Computed redesign of an 83-residue minibinder against a thioredoxin family protein from Ferrimonas

The surface covered by the binder is a mostly basic patch on the target, broken by two acids and a few greasy side chains. The target is a thioredoxin family protein from Ferrimonas, and the sequence used may be one domain of it. Every structure and every outcome below was computed; nothing was measured, so whether any of these designs binds is unknown.

Target sequence: MKAWRYLLAAGLLWLPVLGAAEEAEAPQLLGYEHKNLRSGEVTDLTALKGKPVAMMFFEPDCSWCIKQARLFAGLQEQCQQQFSTVLLGVHGKQIALKRTLFDLGVKLPAYQASKALLHDMGGIPATPIMLITDEQGRYRRYFRGMTEQEQLTPLLCG
Starting binder sequence: DELESFFSIMEKKGLELSEEDAEIINKLRKSGEKEKVYTYISNVIKEKAKEIGASDAEELAEEYADFYMELLEEEEEEEEEEQ

On the target, the patch combines helical residues (R70, I95, A96, K98, R99, F102, D103, L104) with loop residues (D61, K93, G105, K107). The starting binder had no placement on it that the model could state with confidence. In each round, one or more changes were made to the best design so far, the incumbent, and the result was compared with it.

Round 1. The change was I to V at position 9, in the binder's first helix. Predicted binding was reduced, and the incumbent stayed as it was. Valine is slightly smaller than isoleucine and equally greasy. Neither version was placed confidently, so no contacts explain the result.

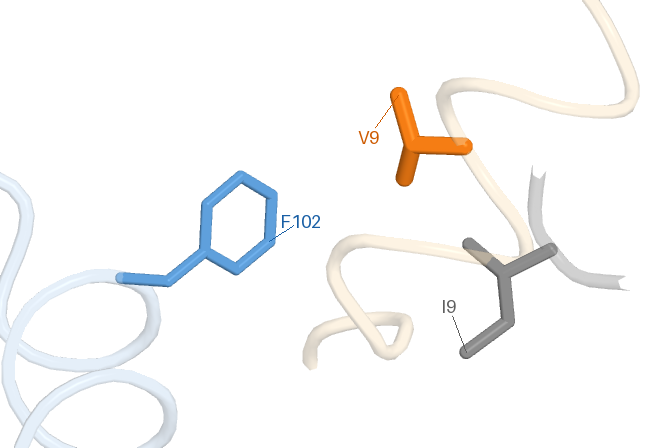
I9V, with the old side chain in gray, the new one in orange and target residue F102 in blue; the old binder is laid onto the new pose. Each close-up shows one of several predicted models, with close polar atoms joined by dashes; the text counts only contacts that most of the models share.

Round 2. Three changes came together: E to Y at position 2 and I to A at position 9, both in helix 1, and E to F at position 70 in helix 4. Predicted binding was reduced, and none was kept. The set removed two negative charges and shortened a greasy side chain, but without a dependable pose the loss cannot be assigned to any of them.

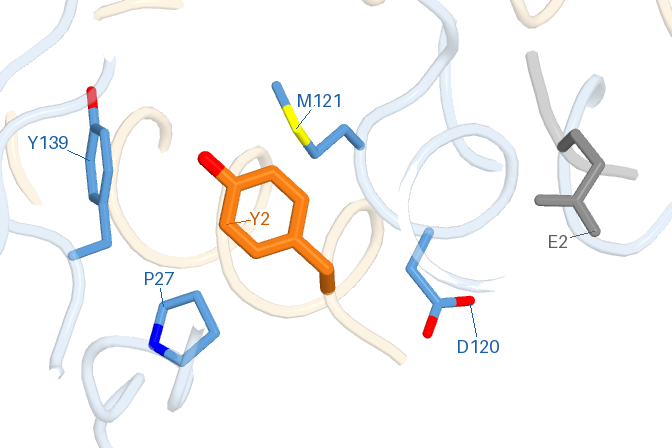
E2Y, with target residues P27, D120, M121 and Y139; the old binder is laid onto the new pose.

Round 3. I to V at position 9 was combined with K to R at positions 12 and 13, all in helix 1. Predicted binding was reduced, and the incumbent stood. Both arginines kept the positive charge of the lysines they replaced. The interface remained too uncertain to read, so the cause is open.

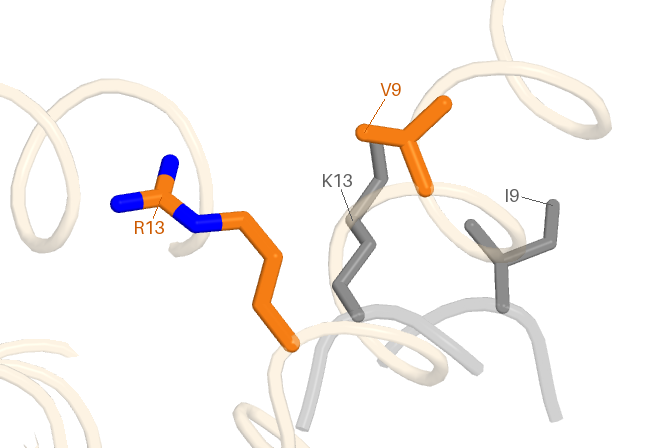
I9V and K13R, with the old binder laid onto the new pose and no target residue close enough to be drawn.

Round 4. The single change was K to R at position 12. Predicted binding was improved, and R12 was carried forward. The earlier lysine had no readable contact, whereas R12 was modelled in a salt bridge with the target's D103. Opposite charges suit each other here, but lysine is positive too, so charge alone does not explain the gain; arginine's larger charged group may be what helped.

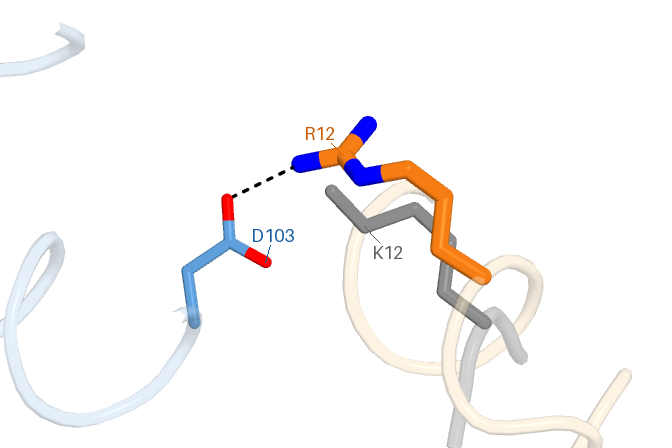
K12R, with target residue D103.

Round 5. The changes were S to K at position 5 in helix 1 and E to Y at position 74 in helix 4. Predicted binding was greatly improved, and both entered the incumbent. S5 had only grazed the target's R99; K5 formed a salt bridge with D61 and lay against R99, despite their like charges. E74 had rested on I95; Y74 kept that contact and added a hydrogen bond to K93. Elsewhere, E2 now touched I95 and A96, and F6 touched R99, while K13 lost a hydrogen bond to the backbone of F102. The longer, charged K5 and the aromatic, still polar Y74 plausibly both helped, but their shares were not separated.

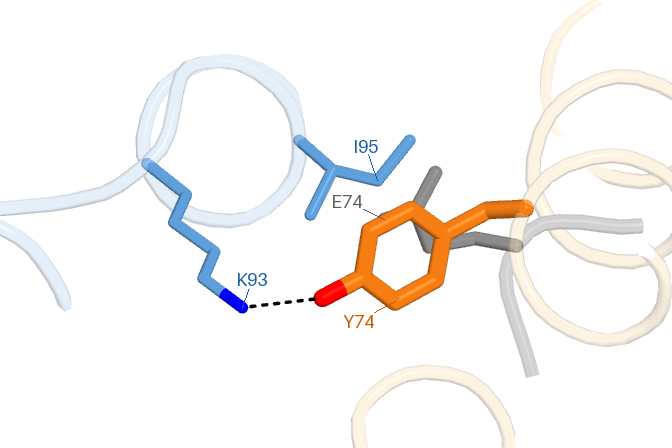
E74Y, with target residues K93 and I95.

Round 6. The changes were E to N at position 63 and Y to L at position 64, neighbors in helix 4. Predicted binding was sharply reduced, and both were dropped. E63 had held a salt bridge with the target's K107, and N63 held nothing steady. L64 still touched F102, as Y64 had, while F6 lost its contact with R99. The missing negative charge at 63 is a likely contributor, though the pair was tested together.

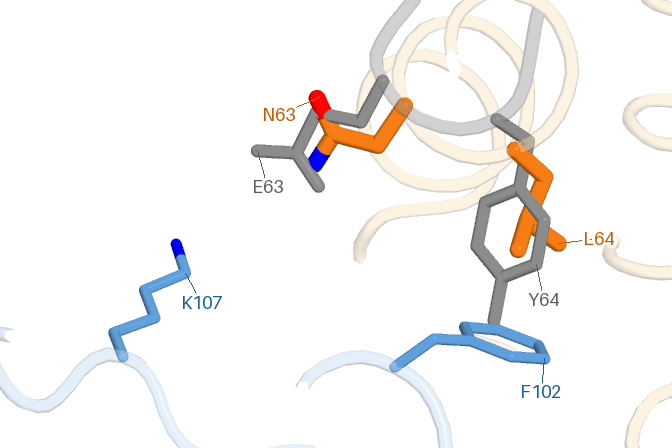
Y64L and E63N, with target residues F102 and K107.

Round 7. E to Q at position 2 and F to I at position 6, in helix 1, were joined by Y to E at position 64 in helix 4. Predicted binding was sharply reduced, and the incumbent was retained. In it, E2 paired with R99 and touched I95 and A96, F6 lay against R99 and F102, and Y64 lay against F102. With the changes, no confident interface remained. Two aromatic side chains and the charge at position 2 had gone at once, which may be why, but no single change can be blamed.

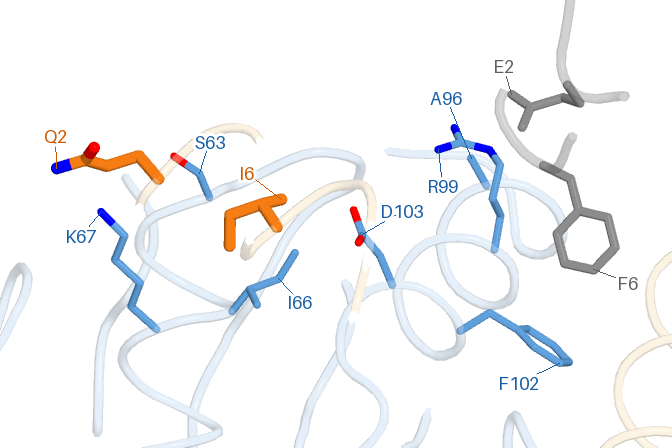
F6I and E2Q, with target residues including A96, R99, F102 and D103; the variant is laid onto the earlier design's pose.

Round 8. The only change was E to Q at position 63. Predicted binding was reduced, less severely than in round 6, and E63 stayed. Glutamine is close to glutamate in size but uncharged. The salt bridge with K107 disappeared, Q63 touched F102 instead, and F6 again lost R99. This suggests that the negative charge matters at 63.

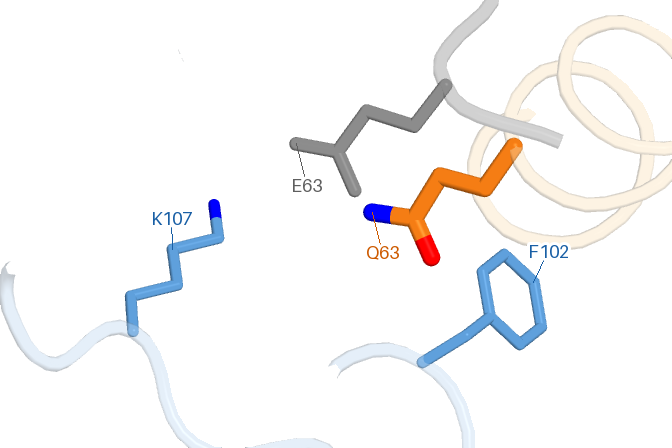
E63Q, with target residues F102 and K107.

Round 9. E to N at position 47, in helix 3, was tested alone. Predicted binding was essentially unchanged, and E47 was kept. Neither side chain had a steady contact with the target, which fits the flat result.

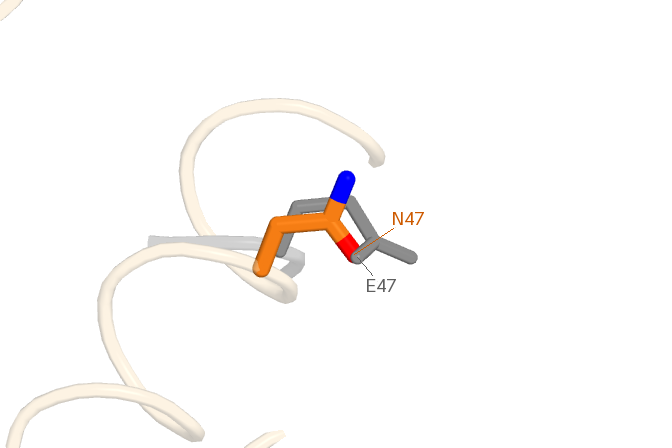
E47N, with no target residue close enough to be drawn.

Round 10. K to Y at positions 5 and 13 in helix 1 accompanied F to Q at position 67 in helix 4. Predicted binding was sharply reduced, and none was adopted. K5 had paired with D61, K13 had touched D103 and hydrogen-bonded to its backbone, and F67 had lain across I95, K98, R99 and F102. The new version had no confident placement. Two positive charges and a broad greasy contact were removed together, so their costs cannot be divided.

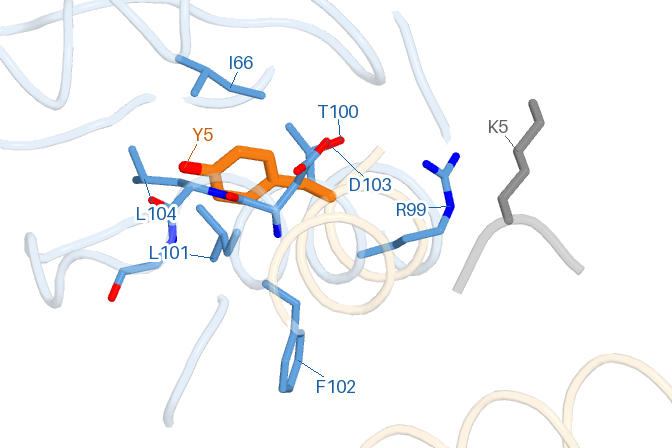
K5Y, with target residues including R99, F102 and D103; the variant is laid onto the earlier design's pose.

Round 11. The changes were E to L at position 2 and R to H at position 12, both in helix 1. Predicted binding was sharply reduced, and both were rejected. They replaced the partners of R99 and D103 respectively, and the model no longer settled on an interface. Losing charge at both sites may account for this, but neither change was isolated.

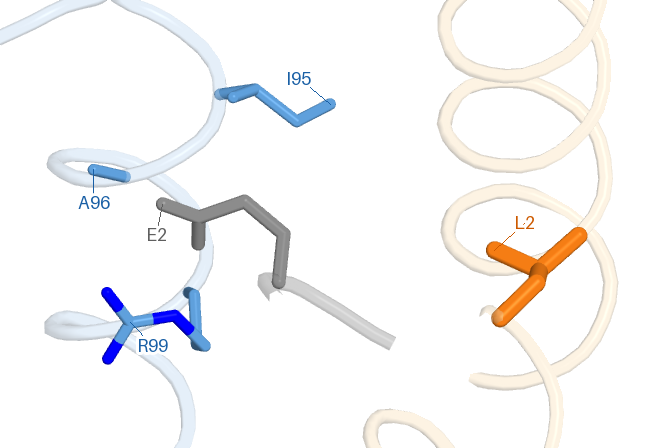
E2L, with target residues I95, A96 and R99; the variant is laid onto the earlier design's pose.

Round 12. F to W at position 6 was paired with F to S at position 67. Predicted binding was sharply reduced, and the incumbent held. The binder was modelled in a different pose, where W6 only grazed F102 and S67 had no steady contact. Serine is small and polar, so it probably could not replace the broad contact of F67; the effect of W6 remains unclear.

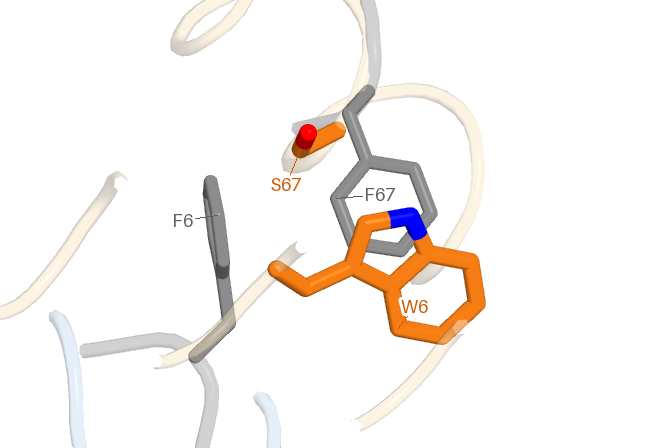
F67S and F6W, with the old binder laid onto the new pose and no target residue close enough to be drawn.

Round 13. The single change was K to D at position 5. Predicted binding was sharply reduced, and K5 was retained. D5 formed a salt bridge with R99, and K13 gained a hydrogen bond to the backbone of F102. Against that, the salt bridge with D61 was gone, E2 lost its contacts with I95 and A96, and F6 lost R99. A negative side chain near the acidic D61 is probably unfavorable, and pairing with R99 did not make up for it.

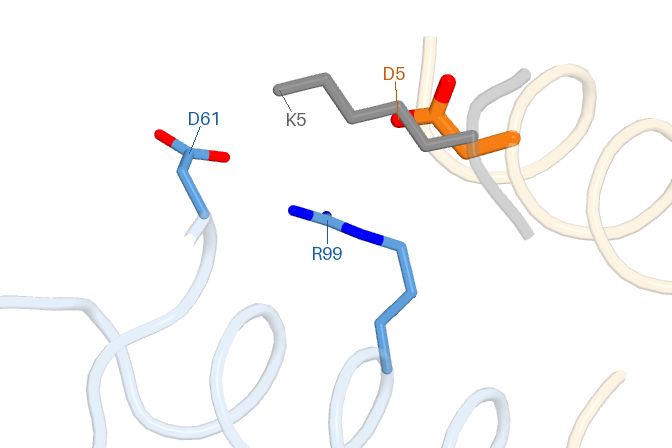
K5D, with target residues D61 and R99.

Round 14. Three helix 1 changes were made: E to D at position 2, K to R at position 5 and F to W at position 6. Predicted binding was sharply reduced, and none was carried forward. The first two preserved charge and the third preserved aromaticity, yet the confident interface vanished. Size or shape may therefore matter as well as chemical type, but the round does not show at which position.

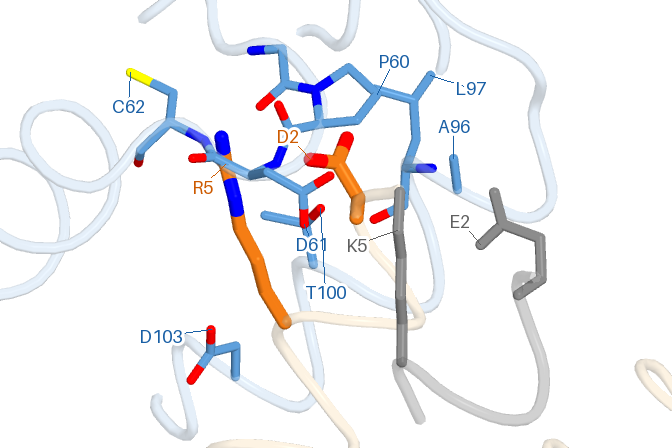
E2D and K5R, with target residues including D61, A96 and D103; the variant is laid onto the earlier design's pose.

Round 15. I to V at position 9 and K to R at position 13, in helix 1, were combined with I to F at position 41 in helix 3. Predicted binding was improved, and all three joined the incumbent. V9 kept the contacts of I9 with R99, F102 and D103. R13 still touched D103 and sat near the like-charged R70, but lost the hydrogen bond to the backbone of D103. Position 41 had no steady target contact before or after. These contacts do not explain the gain, and it cannot be credited to one change.

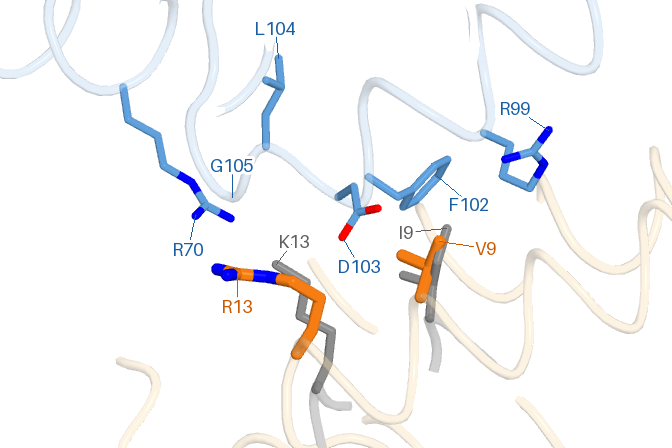
K13R and I9V, with target residues including R70, R99, F102 and D103.

Round 16. The changes were D to G at position 1, in the loop at the start of the chain, and M to I at position 69 and E to A at position 80, both in helix 4. Predicted binding was about level, and the incumbent was kept. None of the three positions steadily touched the target in either version, consistent with the lack of effect.

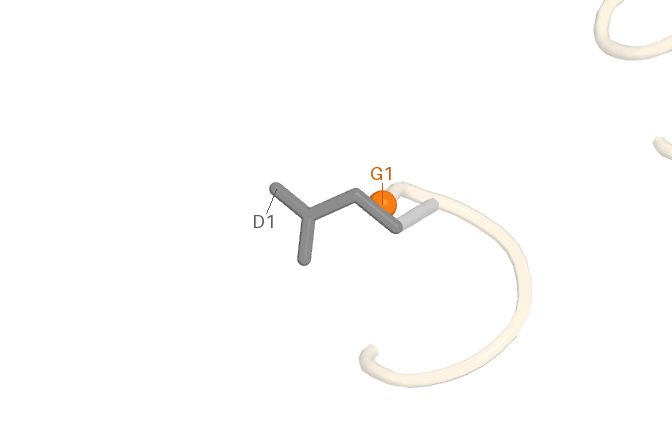
D1G, with no target residue close enough to be drawn.

Round 17. R to H at position 12 in helix 1 was combined with L to F at position 71 and E to A at position 78 in helix 4. Predicted binding was sharply reduced, and all three were discarded. R12 had paired with D103, L71 had touched I95, and E78 had paired with K93; afterwards no interface could be read with confidence. The loss of two charged partners is a plausible cause, though the part played by F71 is unknown.

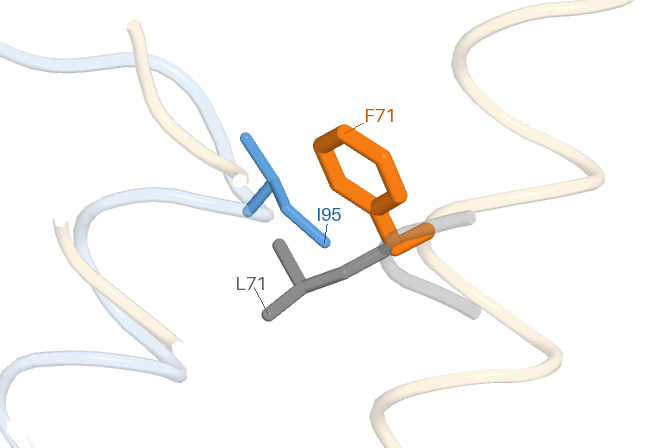
L71F, with target residue I95.

Round 18. S to K at position 55, in a loop, was the sole change. Predicted binding did not move appreciably, and S55 was kept. Neither side chain made steady contact with the target, so the added positive charge had no evident partner.

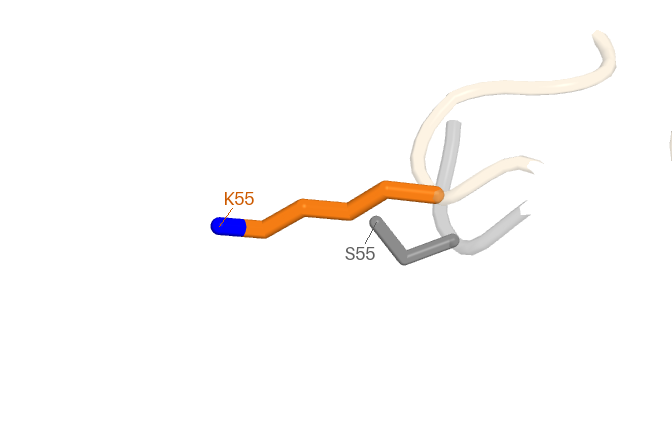
S55K, with no target residue close enough to be drawn.

The best design overall was the one from round 15, carrying S5K, I9V, K12R, K13R, I41F and E74Y. Its predicted binding was greatly improved over the start, and its interface was modelled with confidence.

Final binder sequence: DELEKFFSVMERRGLELSEEDAEIINKLRKSGEKEKVYTYFSNVIKEKAKEIGASDAEELAEEYADFYMELLEYEEEEEEEEQ

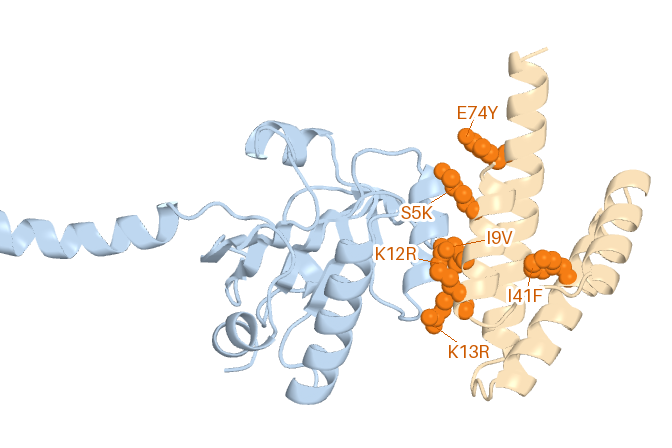
The whole final complex, with the target in pale blue, the binder in pale orange and the side chains that differ from the start as orange spheres.

What this target wants from a binder

The predictions favor two helices, the first and the fourth, that answer the patch charge for charge around a greasy center. The clearest evidence comes from changes made alone. Position 5 favors a positive side chain near D61, and aspartate there was sharply worse. Position 12 favors arginine, modelled against D103. Position 63 favors glutamate, facing K107.

Other preferences are less certain, because the changes came in groups. Acids at 2 and 78 appear to suit R99 and K93, while E59 and E70, modelled against K107 and K98, were not tested within a confident interface. F6, Y64 and F67 supply aromatic surface around F102, and F67 and L71 also reach I95; the replacements tried at these positions all fell in losing groups. Y74 arrived with K5 in a large gain. V9 and R13 depended on context, since both had appeared in losing rounds before the interface was confident.

The predictions advise against placing an acid beside D61, removing acids that face the target's lysines and arginines, or trading the large central aromatics for small or polar side chains. Changes at positions 1, 47, 55, 69 and 80, away from the contact surface, made little predicted difference.